# Substitutions in a nanobody against a DOD-type homing endonuclease domain

The target is a DOD-type homing endonuclease domain-containing protein from Candidatus Taylorbacteria.

Target sequence: MSKELRRVFLRAFFNDEGSVYFIGKRRAIRGYQHDGRILNLIQRLLRRLGIRSKVDMAYNEVTITRRRNLELFEKEINFSAGVCVNGNRSNSVWKHSFEKRELLRKMLASYR

Starting nanobody, numbered sequentially along the chain: EVQLVESGGGLVQAGGSLRLSCVASGIKVSNSLMAWYRQPPGNERDWVATIYRKFIAYADSVKGRFTVSRDNAKNTLYLQMNSLEPEDTATYYCWDYLNEIWGQGTLVTVSS

Co-folded model of the target and the binder:
């Protein structure tokens, strides 16, 4: 799998299954997948881009924390334009106002 | 046990079309990272296309001519090949990235 294919696949995964967690000083990107083999694959692909992450099989999540890893995620992967919080699973009034990539940008700006 | 069985190969004239099938068992194609590869006679396997959920990517040499799709009810992955050229002559394989399993392949011969 080429480096560019890794980037595009990871972006597709996090567009669909990823969330930006920014509450207080806690900063993370989390991805949900109930198949642990996919979670392990996601973690391996992230590491090949220099991004460290943790897999929690009990919660079916991969989690990216720490400033360096989150900055690398934005640089190498990011979220696509138009991809919003809540996706198509909720009638939240916030889904059109909050692109995931804008939340990530705001989260990273908070380190400064 | 994971098994992948390709079919639909054959002899076709240049400019013609074929649809290949890959029937999977032991995995759900709806939630698998899968690919089509091809091996021209006397050469190594070349990447053709990858699919994961809504994510689809193609090699430049087939973009616009080949289309990947799937039927989740039949647990089957498809490769629609249009505007075939003699250079498309190869044995075509489906591949499951998670289990690292190949199918047996189906031969496509494109005559001039």
């Amino acid at each position: 799998m080429s480096k560019e294919l890794r980037r595009v696949f990871l972006r597709a995964f996090f567009n669909d299954e990823g969330s930006v967690y920014f509450i207080g000083k806690r900063r993370a990107i989390r991805g949900y997948q109930h198949d642990g083999r996919i979670l392990n694959l996601i973690q391996r692909l992230l590491r090949r881009l220099g991004i460290r992450s943790k897999v929690d099989m009990a919660y079916n999540e991969v989690t990216i924390t720490r400033r360096r890893n989150l900055e690398l995620f934005e640089k190498e992967i990011n979220f696509s334009a138009g991809v919003c919080v809540n996706g198509n699973r909720s009638n939240s009034v916030w889904k059109h106002s909050f692109e995931k990539r804008e939340l990530l940008r705001k989260m990273l700006a908070s380190y400064r | 046990e994971v098994q992948l069985v390709e079919s639909g190969g054959g002899l076709v004239q240049a400019g013609g079309s074929l649809r290949l099938s890959c029937v999977a068992s032991g995995i759900k194609v709806s939630n698998s990272l899968m690919a089509w590869y091809r091996q021209p006679p006397g050469n190594e396997r070349d990447w053709v296309a990858t699919i994961y959920r809504k994510f689809i990517a193609y090699a430049d040499s087939v973009k616009g001519r080949f289309t990947v799709s799937r039927d989740n009810a039949k647990n089957t992955l498809y490769l629609q090949m249009n505007s075939l050229e003699p250079e498309d002559t190869a044995t075509y394989y489906c591949w499951d990235y998670l289990n690292e399993i190949w199918g047996q392949g189906t031969l496509v011969t494109v005559s001039s």

All structures here are models, so every effect on binding is a prediction rather than a measurement.

## Trial 1: N31T and N99D

With N31T in CDR1 and N99D in CDR3, the nanobody is predicted to bind about as tightly as its parent, the starting design. N31 forms a hydrogen bond with target Q33, whereas threonine makes no lasting contact. At position 99, aspartate turns a hydrogen bond with target R37 into a salt bridge, and nanobody Y52 also gains contact with target I38. The gains and the loss may cancel, or each may matter little. The parent is kept.

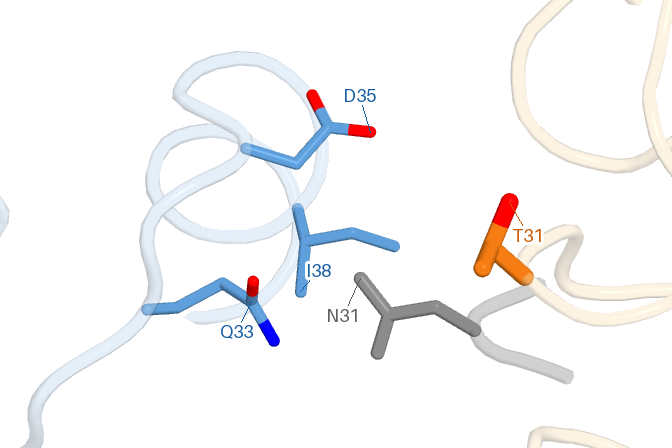
N31T is shown near target Q33, D35 and I38, with the old side chain in gray, the new one in orange and target residues in blue. In every panel, a dashed line is a polar contact in that particular model; the text follows the consensus of the predictions, so the two can differ.

## Trial 2: R53F

The CDR2 substitution R53F is predicted to make binding much weaker. In the parent, R53 forms a salt bridge with E17 on a target helix. The variant cannot be placed reliably on the target, so its new contacts are unknown, but a bulky, uncharged ring is probably a poor partner for a carboxylate. R53 stays.

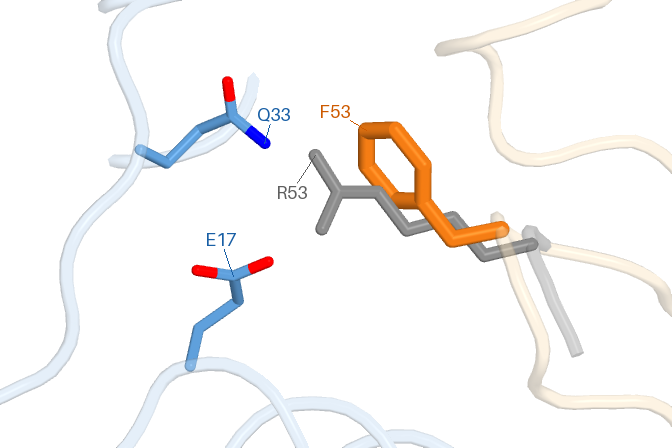
Position 53 carries R53F beside target E17 and Q33.

## Trial 3: L33T and K54L

Combining L33T in CDR1 with K54L in CDR2 gives a design predicted to bind far more weakly. Nanobody L33 rests against target F9, while K54 only grazes target D16. Threonine brings a hydroxyl to a nonpolar contact, and leucine removes a positive charge near an acid. Either could be costly, and the modeled complex is too uncertain to say which. Neither is kept.

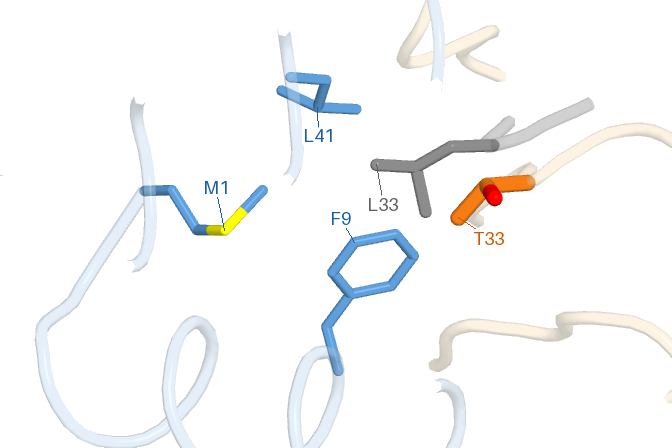
L33T appears with target M1, F9 and L41.

## Trial 4: R53K and F55L

The CDR2 pair R53K and F55L is predicted to bind more weakly than the parent. Lysine preserves the charge with which R53 pairs with target E17, though its reach and hydrogen-bonding geometry differ. Nanobody F55 lies across L5, V8, F9 and A12, a nonpolar face of a target helix that leucine may cover less fully. No dependable binding arrangement emerges, and the parent stands.

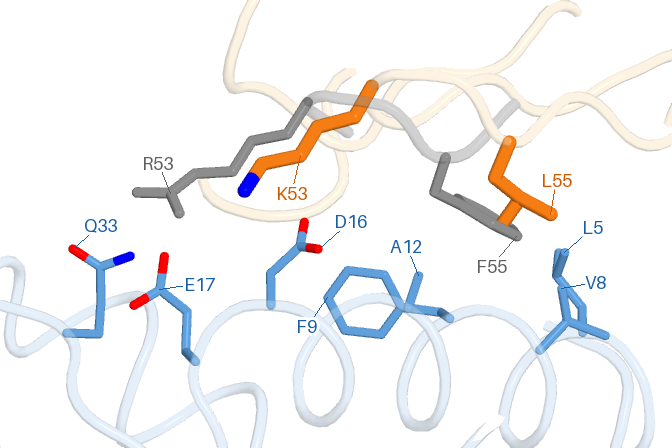
F55L and R53K are drawn with target L5, V8, F9, A12, D16, E17 and Q33.

## Trial 5: R53T and Y97F

Much weaker binding is predicted when R53T is joined by Y97F in CDR3. Threonine is short and neutral, so it cannot reproduce the salt bridge to target E17. Phenylalanine retains the ring that Y97 sets against target M1 and loses only the hydroxyl. The variant's placement is unclear. Trial 2 makes position 53 the likelier cause, without clearing Y97F, and both are dropped.

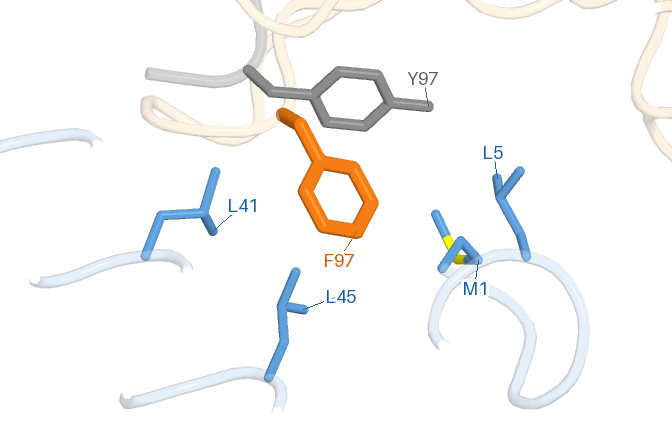
This view shows Y97F with target M1, L5, L41 and L45.

## Trial 6: R53H and F55L

A nanobody carrying R53H and F55L is predicted to bind much more weakly. The parent's salt bridge to target E17 and its aromatic contact with the helix around target F9 are both at stake, and the model offers no trustworthy replacement. This design differs from trial 4 only at position 53, and it fares worse. Histidine, shorter than lysine and mostly neutral, appears less suited to the acidic neighborhood. The parent remains.

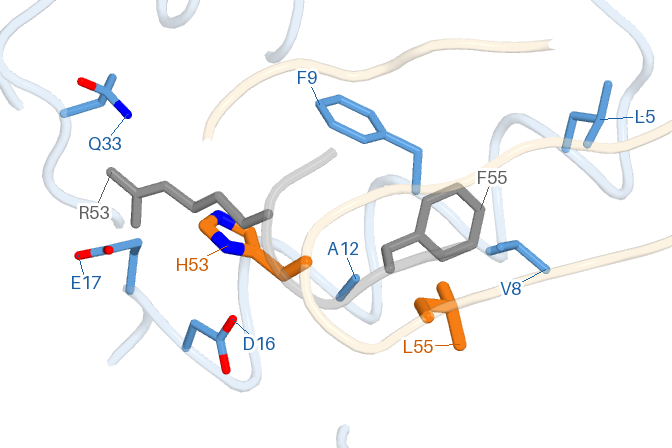
F55L and R53H are shown among target L5, V8, F9, A12, D16, E17 and Q33.

## Trial 7: Y52L and R53H

Changing adjacent CDR2 residues with Y52L and R53H sharply weakens predicted binding. Nanobody Y52 does two jobs: it nestles against target F9 and F13, and it forms a hydrogen bond with Q33 on a target strand. Leucine has neither a ring nor a polar group. However, R53H also removes the arginine that pairs with target E17, so the poorly defined complex cannot be blamed on Y52L alone. Both are discarded.

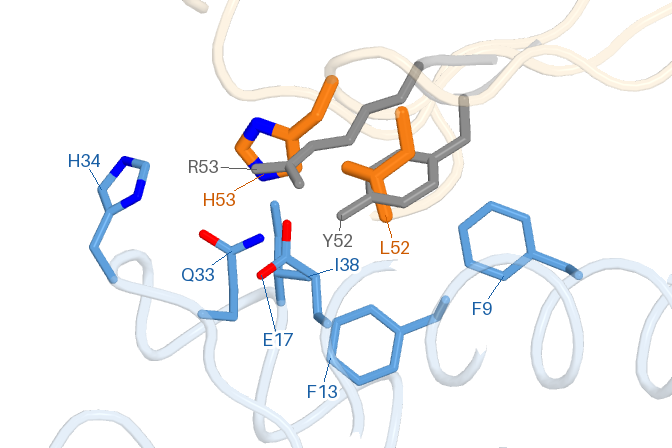
Y52L and R53H appear with target F9, F13, E17, Q33, H34 and I38.

## Trial 8: N31Q and Y52H

Together, N31Q and Y52H are predicted to bind far more weakly than the parent. Both original residues form hydrogen bonds with target Q33. Glutamine extends the amide farther from the backbone, while histidine offers a smaller, more polar ring to target F9 and F13. The variant has no reliable position on the target. Disturbing both partners of Q33 at once may explain this, and the parent is retained.

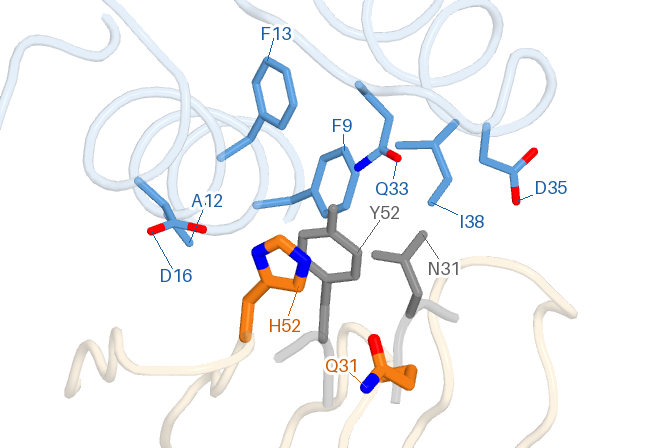
Y52H and N31Q are drawn near target F9, A12, F13, D16, Q33, D35 and I38.

## Trial 9: Y52V and N99Y

The prediction for Y52V with N99Y is again much weaker binding. Valine is probably too short to cover target F9 and F13 as tyrosine does, and its side chain cannot hydrogen-bond with target Q33. N99Y puts a large ring where a small amide meets target R37. With the complex unresolved, the two effects cannot be separated. Neither substitution goes forward.

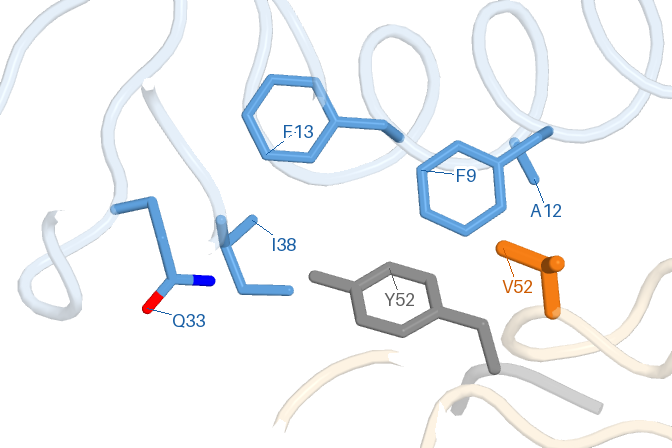
Y52V is seen with target F9, A12, F13, Q33 and I38.

## Trial 10: L33A and L98W

Pairing L33A in CDR1 with L98W in CDR3 produces a large drop in predicted binding strength. Nanobody L33 touches target F9, and L98 sits against I38 and L41 on another target helix. Alanine may leave a gap at the first site, while tryptophan may crowd the second. The model is too uncertain to confirm either idea, and both leucines stay.

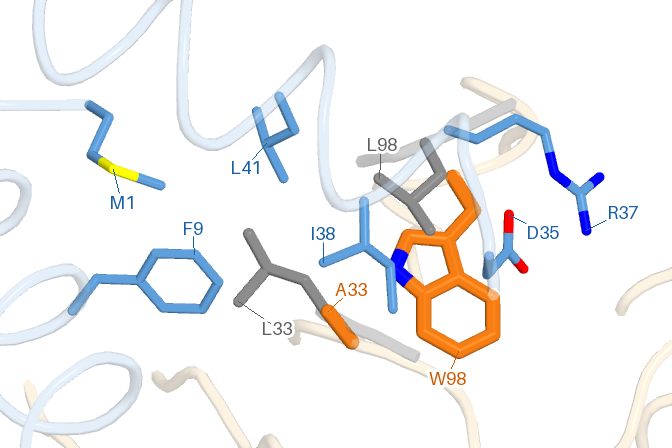
L98W and L33A are shown with target M1, F9, D35, R37, I38 and L41.

## Trial 11: F55L

On its own, F55L is predicted to bind more weakly. The broad ring of F55 spans target L5, V8, F9 and A12, and the leucine variant finds no convincing fit, which suggests that being hydrophobic is not enough here. The loss resembles that of trial 4, so F55L could account for that result, with R53K adding little. The parent keeps F55.

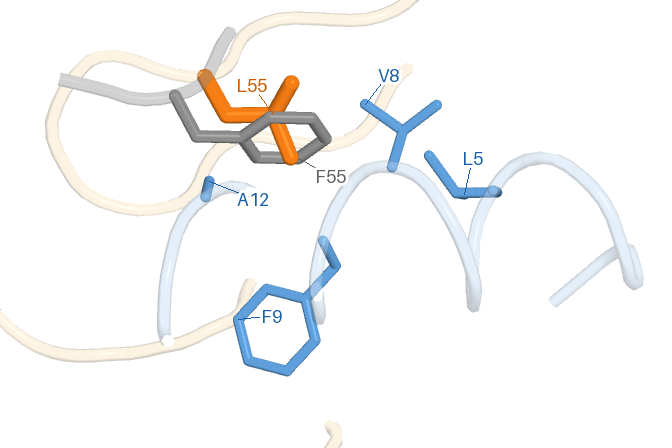
F55L faces target L5, V8, F9 and A12.

## Trial 12: F55Y

F55Y also yields weaker predicted binding. Tyrosine keeps the ring that lies on the target helix from L5 to A12, adding only a hydroxyl. That group may need more room, or may be partly buried without a hydrogen-bond partner, although the uncertain model shows neither. Taken with F55L, this suggests that both the shape and the nonpolar character of phenylalanine matter. The parent is unchanged.

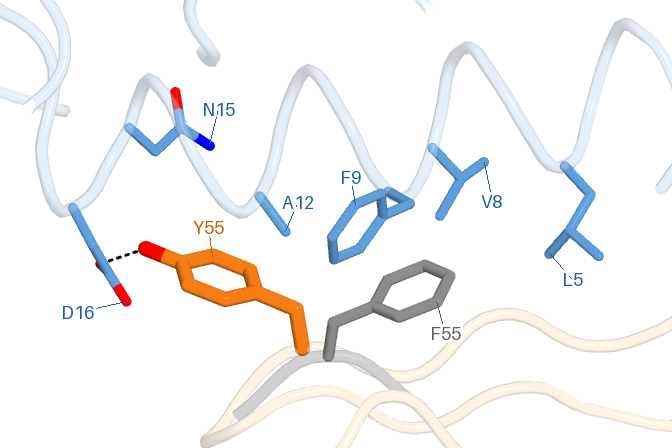
F55Y is drawn beside target L5, V8, F9, A12, N15 and D16.

## Trial 13: L33A and R53L

With L33A and R53L, the design is predicted to bind much more weakly. Alanine removes most of the side chain that meets target F9, and leucine has no charge to offer target E17. No credible arrangement of the complex results. The outcome agrees with earlier losses at both positions without isolating either substitution, and the pair is set aside.

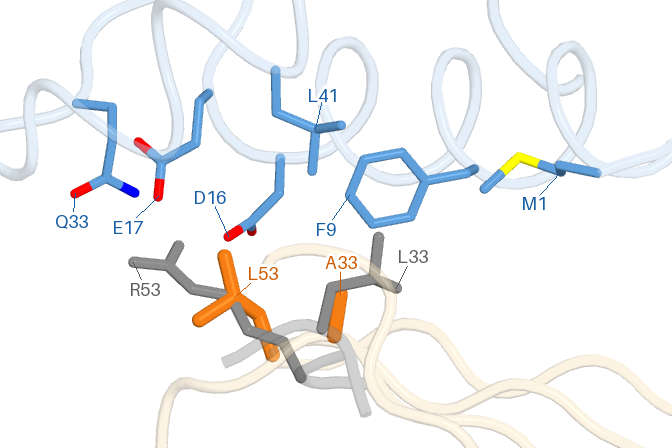
L33A and R53L appear with target M1, F9, D16, E17, Q33 and L41.

## Trial 14: N31S and F55S

Predicted binding becomes far weaker with N31S and F55S. Serine at 31 may fall short of the hydrogen bond that asparagine makes with target Q33. At 55, it leaves only a small polar group to face target L5, V8, F9 and A12. The variant's contacts cannot be read reliably, but F55S is the stronger suspect because milder changes there already carry a cost. Neither is adopted.

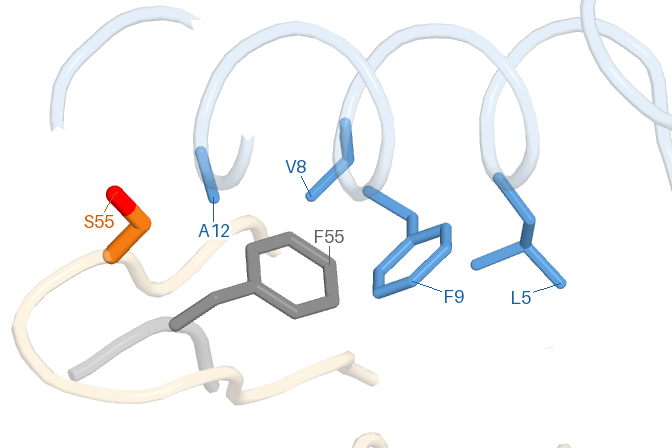
F55S is shown opposite target L5, V8, F9 and A12.

## Trial 15: A57T

The single CDR2 substitution A57T is predicted to bind more weakly. Nanobody A57 merely brushes target L5, and the threonine variant cannot be positioned with confidence. Such a light contact does not explain the loss, though a branched, polar side chain might crowd the edge of the interface. A57 stays.

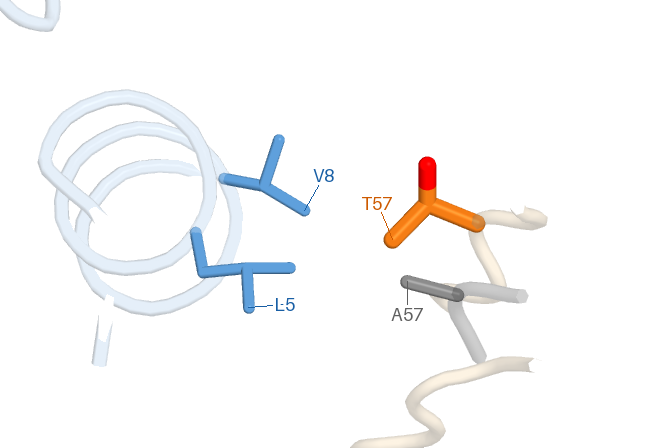
A57T sits near target L5 and V8.

## Trial 16: L33V and N99D

The combination of L33V and N99D is predicted to bind much more tightly. Valine preserves the contact of L33 with target F9 and adds one with target L41. As in trial 1, D99 forms a salt bridge with target R37 in place of a hydrogen bond, and nanobody Y52 gains contact with target I38.

Valine is compact yet branched and nonpolar, so it may let the surfaces settle together in a way that polar threonine or tiny alanine would not. The level result of trial 1 hints that L33V matters, but N31T could have masked a benefit from N99D there. The credit belongs to the pair, and this design becomes the parent.

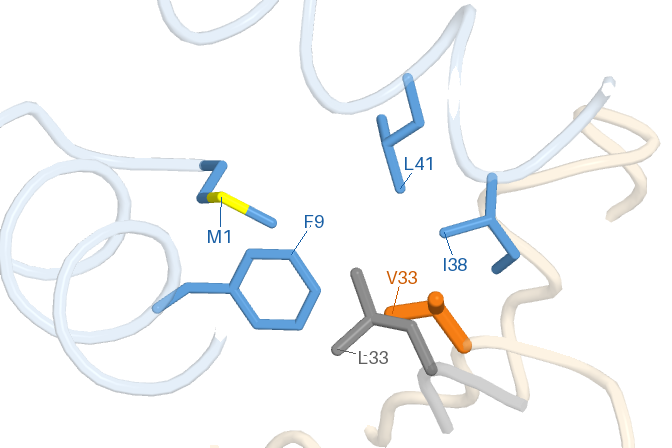
L33V is drawn with target M1, F9, I38 and L41.

## Trial 17: L98V

Added to the new parent, L98V is predicted to bind more tightly still. Leucine at this CDR3 position contacts target R37, I38 and L41, and valine touches the same residues. Elsewhere, nanobody N31 recovers a hydrogen bond with target Q33 that the parent lacks, while Y52 loses its contact with target I38. The shorter side chain may allow a small adjustment in how the nanobody sits, though the contacts do not fully explain the gain. The parent now carries L33V, L98V and N99D.

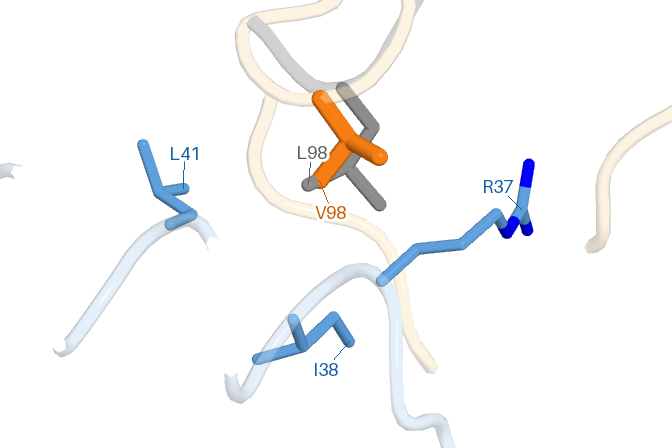
L98V lies beside target R37, I38 and L41.

## Trial 18: R53Y and Y97V

Introducing R53Y and Y97V leads to much weaker predicted binding. In this parent, R53 only skims target E17, while Y97 still rests on target M1. Tyrosine removes a positive charge from an acidic neighborhood, and valine may be too short to reach M1. The complex is too poorly defined to assign the loss to either one, and the parent is kept.

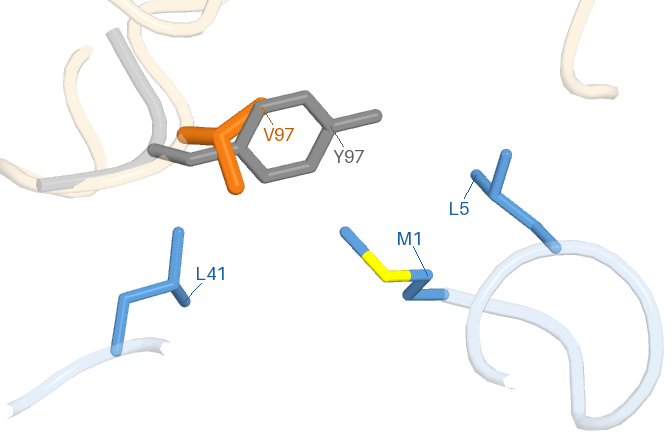
Y97V is shown with target M1, L5 and L41.

## The final design

The best design overall is that of trial 17, with L33V, L98V and N99D. It is predicted to bind much more tightly than the starting nanobody, and its modeled interface carries moderate confidence.

Final sequence: EVQLVESGGGLVQAGGSLRLSCVASGIKVSNSVMAWYRQPPGNERDWVATIYRKFIAYADSVKGRFTVSRDNAKNTLYLQMNSLEPEDTATYYCWDYVDEIWGQGTLVTVSS

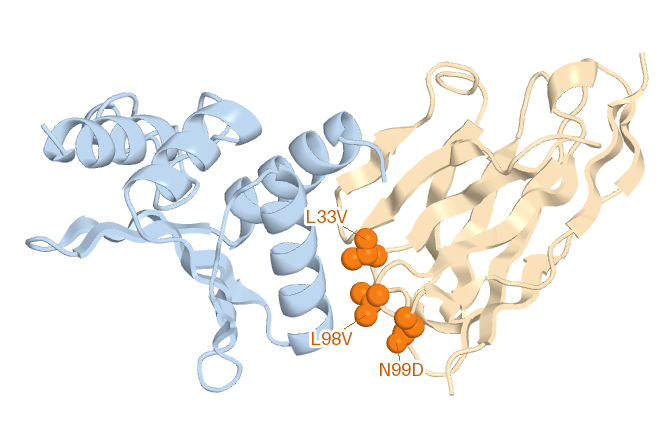
The whole final complex shows the target in pale blue, the nanobody in pale orange and the side chains that differ from the start as orange spheres.

## What this target wants from a binder

The predictions favor close nonpolar packing against the target's helices. Nanobody F55 covers target L5, V8, F9 and A12, where phenylalanine does better than leucine or tyrosine. Compact valines suit position 33, against target F9 and L41, and position 98, against target R37, I38 and L41. Framework residue W47 meets target L5, and Y97 meets target M1.

Around this core, the models favor matched polar partners. Nanobody N31 and Y52 form hydrogen bonds with target Q33, with the Y52 ring also resting on target F9. D99 pairs with target R37, and K54 pairs with target D16 in the final model. A positive residue at 53 also appears preferred, even though its salt bridge to target E17 does not persist in the final design.

The predictions argue most directly against phenylalanine at 53, leucine or tyrosine at 55, and threonine at 57. They also discourage other neutral residues at 53, replacing Y52 or Y97, alanine or threonine at 33, and tryptophan at 98, although that evidence comes from paired substitutions.